The starting design was a nanobody directed at a DUF6314 domain-containing protein from Kushneria, or possibly one domain of it. It had no reliably predicted position on the target, so none of its residues could be assigned contacts. All structures and binding effects described here are model predictions, and experiments might show otherwise.

Target sequence: MRTIASMEFHSRPGPGSHSGWAGRGQGKVDVESTQTPSGEIILRFHEQGRFTADETAGRAIPFNNVYRWTFLEDRLSLHHERRGIEEAVWLFDLIHDEHSSGLISAHPHPCGKDSYHACLKHDEYGLEMEWTIIGPVKNEHLHYRYYTHRN

Starting nanobody: QVQLVESGGGLAQAGGSLRLSCAASGRTIDDFLMAWFRQPPGKEREFVAAGRWSGDKTYYADSVKGRFTISRDNAKNTVYLQMNSLKPEDTAVYYCAALGGFPPIHPDEFDYWGQGTQVTVSS

Predicted complex (target, then binder):
Amino acid sequence: MRTIASMEFHSRPGPGSHSGWAGRGQGKVDVESTQTPSGEIILRFHEQGRFTADETAGRAIPFNNVYRWTFLEDRLSLHHERRGIEEAVWLFDLIHDEHSSGLISAHPHPCGKDSYHACLKHDEYGLEMEWTIIGPVKNEHLHYRYYTHRN
Amino acid sequence: QVQLVESGGGLAQAGGSLRLSCAASGRTIDDFLMAWFRQPPGKEREFVAAGRWSGDKTYYADSVKGRFTISRDNAKNTVYLQMNSLKPEDTAVYYCAALGGFPPIHPDEFDYWGQGTQVTVSS
């Protein structure tokens, strides 16, 4: 994860999604490494790139995101920090999947009205992450690829 | 950094109309999903309307569909909410919101919020 340098994603929202952000994005990833006061490793993925919605006839829209990955003894905790560290939002934890070399979202805790599912796989080229988010106004399906090289 | 300032709220009679404005500064609204939310007295904030940068894709809560119209003027960097056939249940503080970056995967769906403008509809 420290060597990640770029990413791409595909978003295909389903019926009932209020975002309507069907499209593809790509960009660079700058990985910042820090530690908690108790010594747990934190990796921040500073993601910056361009997104092309299916409906914009090719107009690219700049985006940025910050994902905080905290390495705990038995899990990887994920927070969204796009609005800064003081307003970070916990998303879910990933645990080892005994039936694969990958990580899978922990058994669901209630997170407001939404249900989050994700899996994370590592291969020789980087990381693959799939997201499924279902809620009263959400039906989001996203596929991320993270690479160790810049595109 | 984006700043959003709502205006155009006030008192209206049932069956009347109001037009809300949301002036944006710092970045072009072309880069955002723009939305209106409202918070009725004693209730949670609820979704009203959203529009993408061109206005070609618009979304409305069922309670306002056919009565409210979201629109924008990119030259003025301003988003509007035209509210027709107003009802007393439309009484609320109305908020403008902007979502940049992709995707909206966390409980706080929107990055930037205005301070709100009061709409009061009397019978």

Residues are numbered sequentially along each chain, not by an antibody scheme. Each mutant was built on and compared with the parent sequence, meaning the best design up to that point.

The first mutant carried Phe102Ile in the binder's CDR3, where the phenylalanine had no dependable contacts. In terms of binding the target, it was predicted to be on par with the parent sequence. Its placement remained uncertain, so exchanging an aromatic ring for a branched hydrophobic side chain was apparently not enough to seat the loop. The edit was set aside.

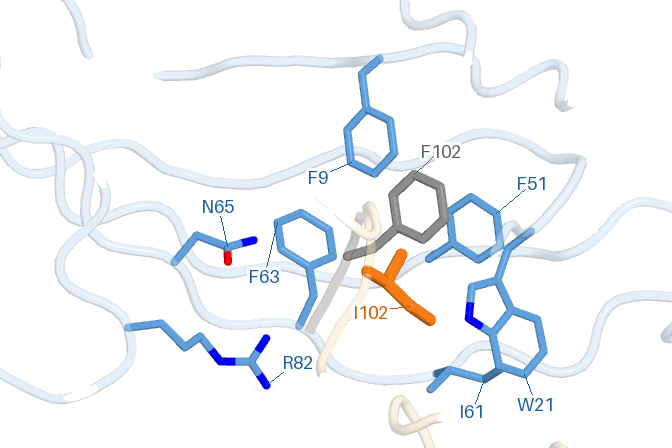
Phe102Ile with target Trp21, Phe51, Ile61 and Phe63, showing the old side chain in gray, the new one in orange and target residues in blue. Dashes in these pictures mark polar contacts in a single prediction; only those that persist from model to model count as bonds in the text.

Asp111Ile replaced a CDR3 acid that likewise had no known partner. Predicted affinity went down, and the edit was dropped. With neither design settling on the target, contacts could not explain the loss, though the negative charge may have been useful.

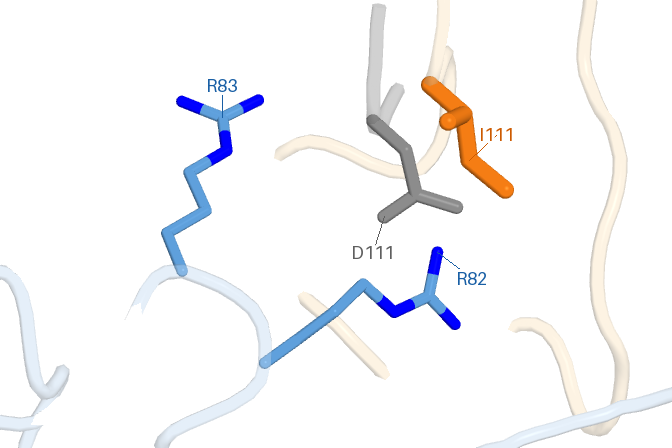
Asp111Ile with target Arg82 and Arg83.

Arg27Leu/Leu99Arg removed a positive charge from CDR1 and added one to CDR3, again at positions without established contacts. Computed binding was essentially unaltered. No clear binding mode emerged, and the parent sequence stayed as it was.

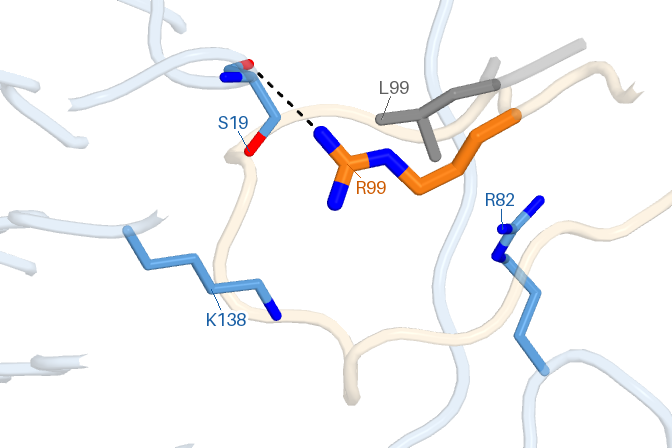
Leu99Arg with target Ser19, Arg82 and Lys138.

Phe102Ile/His106Gly changed two CDR3 residues, neither with a defined partner. The pair presumably made the binder superior to the parent sequence, and it was carried forward. The nanobody now had a well-defined position. Its Ile102 lay against Phe51 and Ile61 on the target's strands and made a backbone hydrogen bond to target Asn65, while the backbone of Gly106 bonded to target Tyr116 and Lys138. Since Phe102Ile alone had changed little, the glycine probably made the difference, alone or together with the isoleucine. Having no side chain, it may have let the loop bend and approach closely.

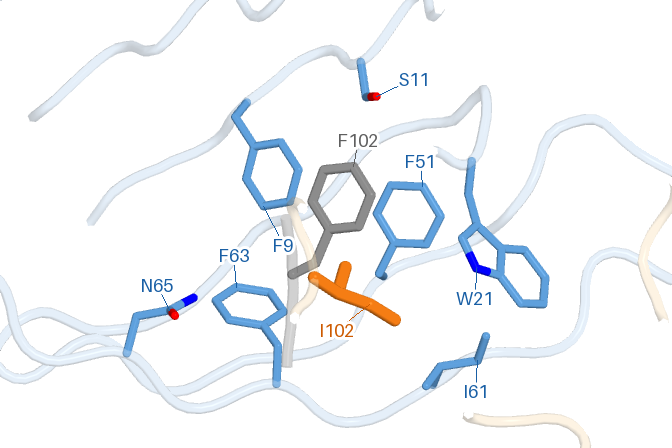
Phe102Ile with target Phe51, Ile61, Phe63 and Asn65.

Ile105Val/Gly106Tyr altered that glycine and its neighbor. Binder Ile105 had nestled among target Tyr67, His80, Leu91, Trp131 and Leu142, with a backbone hydrogen bond to His80. Predicted affinity fell, the placement became uncertain again, and the pair was discarded. Valine may have underfilled this largely hydrophobic pocket, or tyrosine may have disturbed the loop beside it.

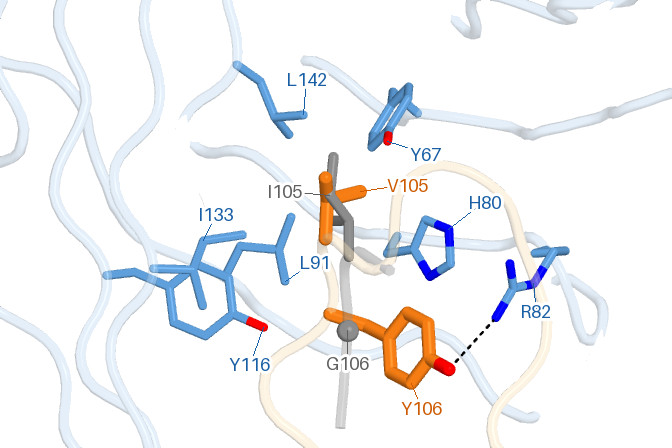
Ile105Val/Gly106Tyr with target Tyr67, His80, Leu91, Tyr116 and Leu142.

In Tyr59Lys/Ile102Leu, the CDR2 tyrosine had rested on target His18 and hydrogen-bonded to the backbone of target Ser17, while the isoleucine had covered target Phe51 and Ile61. Computed binding was weaker, with no dependable placement, and neither edit was kept. Lysine lacks a flat ring to set against histidine, and leucine branches differently from isoleucine, so either could have loosened the fit.

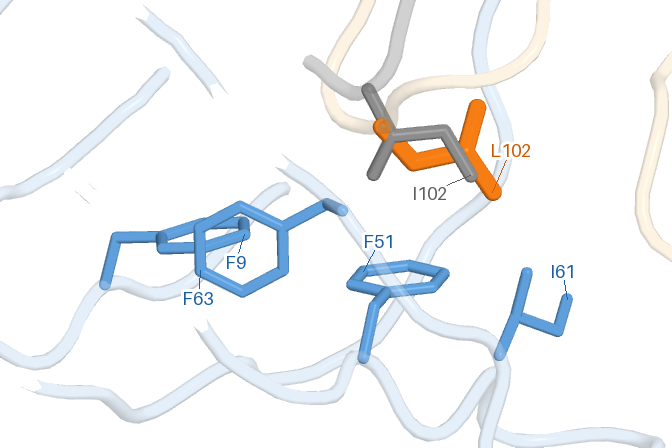
Ile102Leu with target Phe9, Phe51, Ile61 and Phe63.

Gly106Thr changed only the residue whose backbone bonded to target Tyr116 and Lys138. For binding the target, this presumably left the binder inferior to the parent sequence. The mutant lost its defined position, and glycine was retained. Threonine branches right beside the backbone, which likely restricted the shape or approach that those hydrogen bonds required.

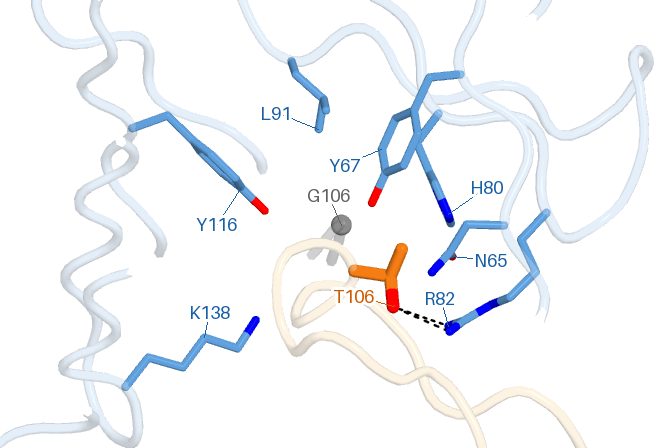
Gly106Thr with target His80, Leu91, Tyr116 and Lys138.

Asp108Ile/Glu109Met made two CDR3 acids hydrophobic. Asp108 had formed a salt bridge with target Lys138, despite lying near the like-charged target Asp114, and Glu109 had paired with target Arg83. Predicted affinity dropped sharply, and the mutant was rejected. It could no longer be placed reliably. Losing the partners for these basic residues was the likely cause, although the share of each edit was unknown.

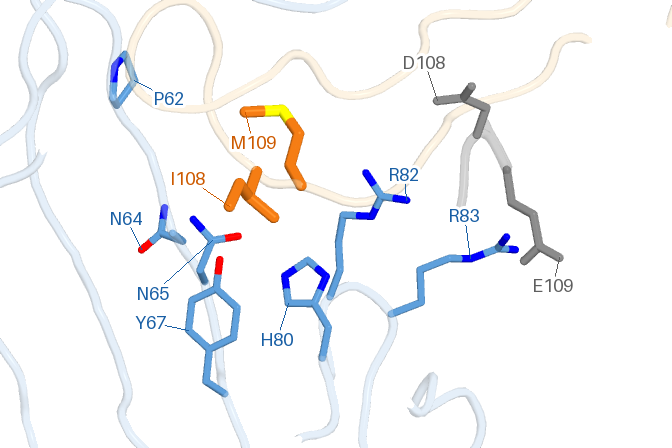
Asp108Ile/Glu109Met laid onto the parent sequence's pose, with target His80, Arg82 and Arg83.

Asp56Pro edited a CDR2 residue that made no consistent contact with the target. Computed binding was tighter, and the edit joined the parent sequence. The proline made no lasting contact either, so the interface did not explain the gain. It may have stiffened CDR2 in a useful shape or removed an unhelpful charge.

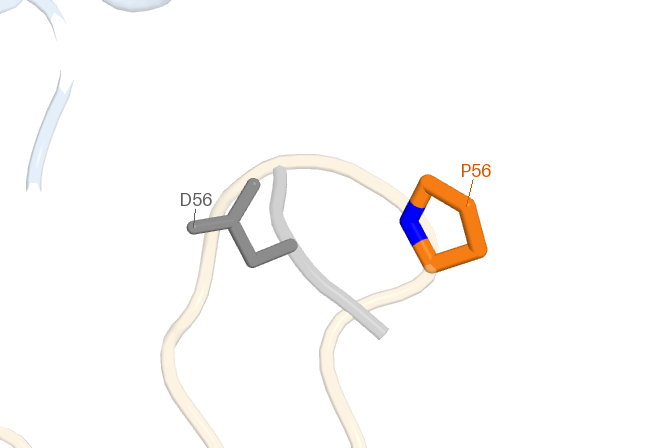
Asp56Pro, with the previous binder laid onto the new pose and no target residue close enough to be drawn.

Tyr59Phe/Leu99Tyr took the hydroxyl off the CDR2 tyrosine that touched target Ser17 and His18, and enlarged a CDR3 leucine that only grazed target Ser19. The mutant was expected to bind better than the parent sequence and replaced it. Phe59 gave up the hydrogen bond but stayed on His18, and Tyr99 made fuller contact with Ser19. Binder Ile102 also reached target Phe63, while binder Pro103 left target Tyr144. The hydroxyl at position 59 thus seemed dispensable, and better coverage of this target loop may have supplied the gain.

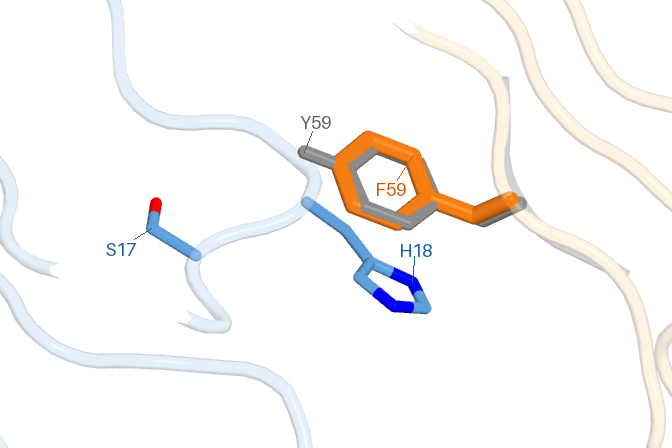
Tyr59Phe with target Ser17 and His18.

Phe32Leu/Pro103Leu combined a CDR1 position that had no persistent contact with a CDR3 proline lying against target Phe9 and Leu142. Predicted affinity went down, so the parent sequence stood. Leu32 remained out of contact, and Leu103 kept both partners and added target Tyr144. However, binder Ile102 lost its backbone bond to target Asn65, and binder Tyr99 came off target Ser19. Proline's rigidity may have mattered more than leucine's reach, or Phe32 may have supported the loops from within.

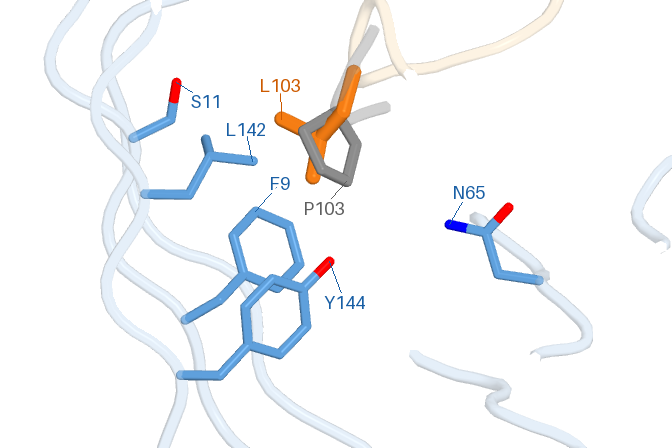
Pro103Leu with target Phe9, Asn65, Leu142 and Tyr144.

Gly55Tyr/Gly106Tyr put rings in place of a CDR2 glycine that brushed target Glu55, in a helix, and the CDR3 glycine bonded to target Tyr116 and Lys138. Computed binding weakened, and both glycines stayed. Tyr55 leaned on Glu55, while Tyr106 met target His80, Arg82 and Val89 and kept only the Lys138 backbone bond. Binder Ile105 took over the Tyr116 bond and reached target Ile133, but stopped packing against His80. A large residue could therefore be accommodated at position 106, though seemingly by shifting its neighbor, and the added contacts brought no net benefit.

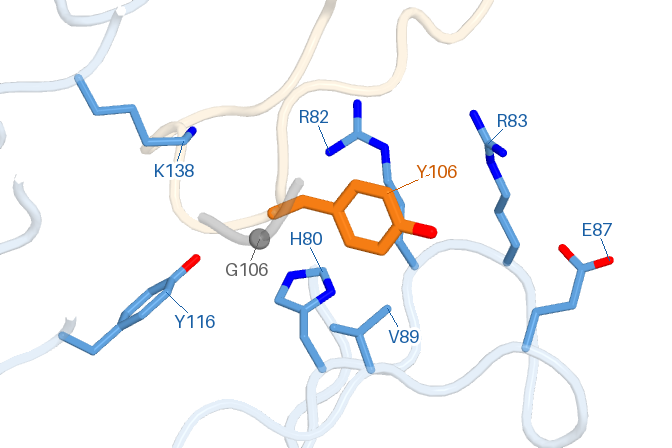
Gly106Tyr with target His80, Arg82, Val89, Tyr116 and Lys138.

Phe59Leu/Gly106Ala removed the ring resting on target His18 and added a methyl group to the same CDR3 glycine. This presumably made the binder far inferior to the parent sequence, and it was not kept. Leu59 still touched His18, but Ala106 only skimmed the target, and the backbone bonds to target Tyr116 and Lys138 passed to binder Ile105. That isoleucine lost its packing on target His80 and Leu142, and binder Tyr99 lost target Ser19. Even a methyl group may have pushed the loop out of register, though the missing ring could also have contributed.

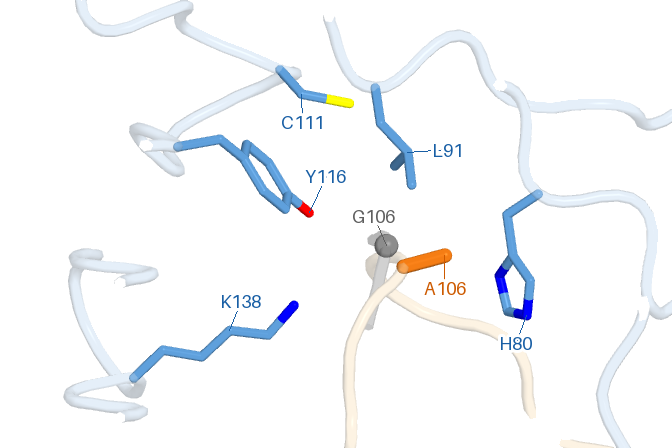
Gly106Ala with target His80, Tyr116 and Lys138.

Asp108Glu/Phe110Asp lengthened the CDR3 acid paired with target Lys138 and replaced a phenylalanine whose backbone bonded to target Arg83. Predicted affinity fell steeply, no reliable placement remained, and the pair was dropped. Extra negative charge was evidently not enough near these basic residues. The salt bridge may have depended on aspartate's shorter reach, or the ring at position 110 may have braced the loop.

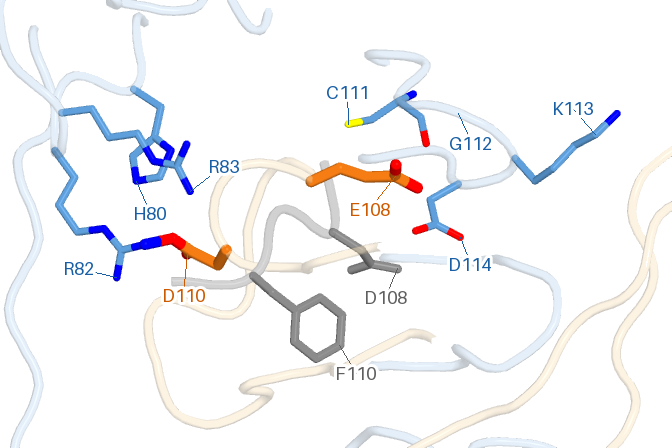
Asp108Glu/Phe110Asp with target Arg82, Arg83, Lys113 and Asp114.

Leu33Thr/Pro107Ser introduced small polar residues in place of a CDR1 leucine lying on target Ser19 and a CDR3 proline against target Val89 and Cys111. Computed binding tightened, and both edits were adopted. Thr33 hydrogen-bonded to Ser19, and binder Arg52 also came against that serine. Ser107 made only glancing contacts, and binder Ile102 lost contact with target Trp21. Giving the target's serine a polar partner was a plausible source of the gain, although a more flexible CDR3 could also have helped.

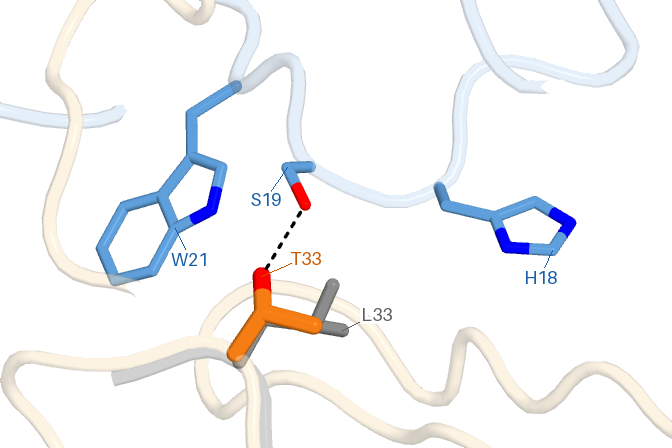
Leu33Thr with target His18, Ser19 and Trp21.

Trp53Arg/Phe110Tyr exchanged a CDR2 tryptophan resting on target Thr56 and added a hydroxyl to the phenylalanine whose backbone bonded to target Arg83. The mutant was predicted to bind better than the parent sequence and took its place. Arg53 hydrogen-bonded to the backbone of target Ser19 and lay along target Trp21, while Tyr110 touched the target only lightly. Binder Thr33 and Ser54 gained bonds to the backbones of target His18 and Gly20, respectively. Binder Ile102 traded target Ile61 for Trp21, and binder Arg52 gave up packing on Ser19 and Trp21. The richer hydrogen bonding along this loop probably helped, though neither edit was tested alone.

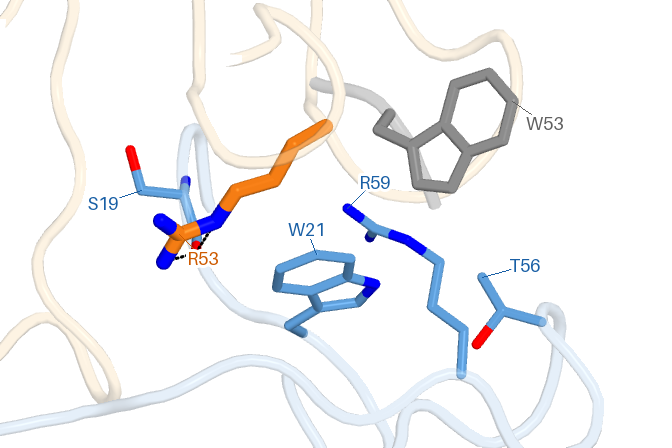
Trp53Arg with target Ser19, Trp21, Thr56 and Arg59.

That mutant was the best design overall, carrying Leu33Thr/Trp53Arg/Asp56Pro/Tyr59Phe/Leu99Tyr/Phe102Ile/His106Gly/Pro107Ser/Phe110Tyr. It was predicted to bind far better than the starting design, through a confidently modelled interface.

Final nanobody: QVQLVESGGGLAQAGGSLRLSCAASGRTIDDFTMAWFRQPPGKEREFVAAGRRSGPKTFYADSVKGRFTISRDNAKNTVYLQMNSLKPEDTAVYYCAAYGGIPPIGSDEYDYWGQGTQVTVSS

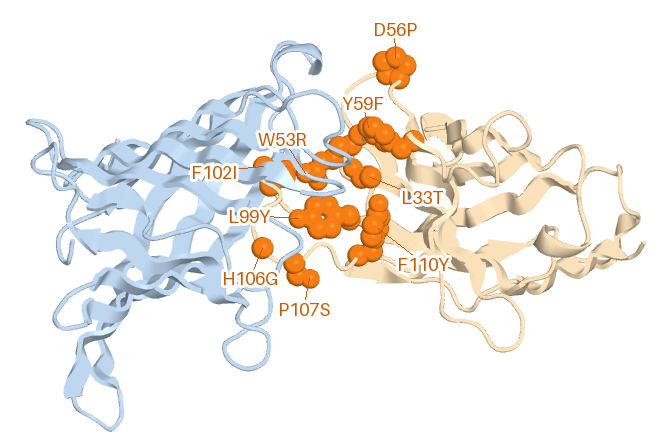
The final complex, with the target in pale blue, the binder in pale orange and side chains that differ from the start as orange spheres.

The predictions favored a binder that set a hydrophobic stretch of CDR3 against the target's strands. Binder Ile102 met target Trp21, Phe51 and Phe63, Pro103 met target Phe9 and Leu142, and Ile105 sat among target Tyr67, Leu91, Trp131 and Leu142. Glycine was preferred at binder position 106, where its backbone reached target Tyr116 and Lys138.

Around that core, the predictions favored acids facing the target's basic residues: binder Asp108 with Lys138, Asp111 with Arg82 and Arg83, and Asp31 with Arg59. The target loop from Ser17 to Trp21 was best served by hydrogen-bonding side chains at binder positions 33 and 52 to 54, together with aromatic rings at 59 and 99. The changes to avoid, judging partly from paired edits, were adding any side chain at 106, making the CDR3 acids hydrophobic, removing the ring at 59 or 110, and swapping the residues at 102, 103 or 105 for merely similar hydrophobic ones.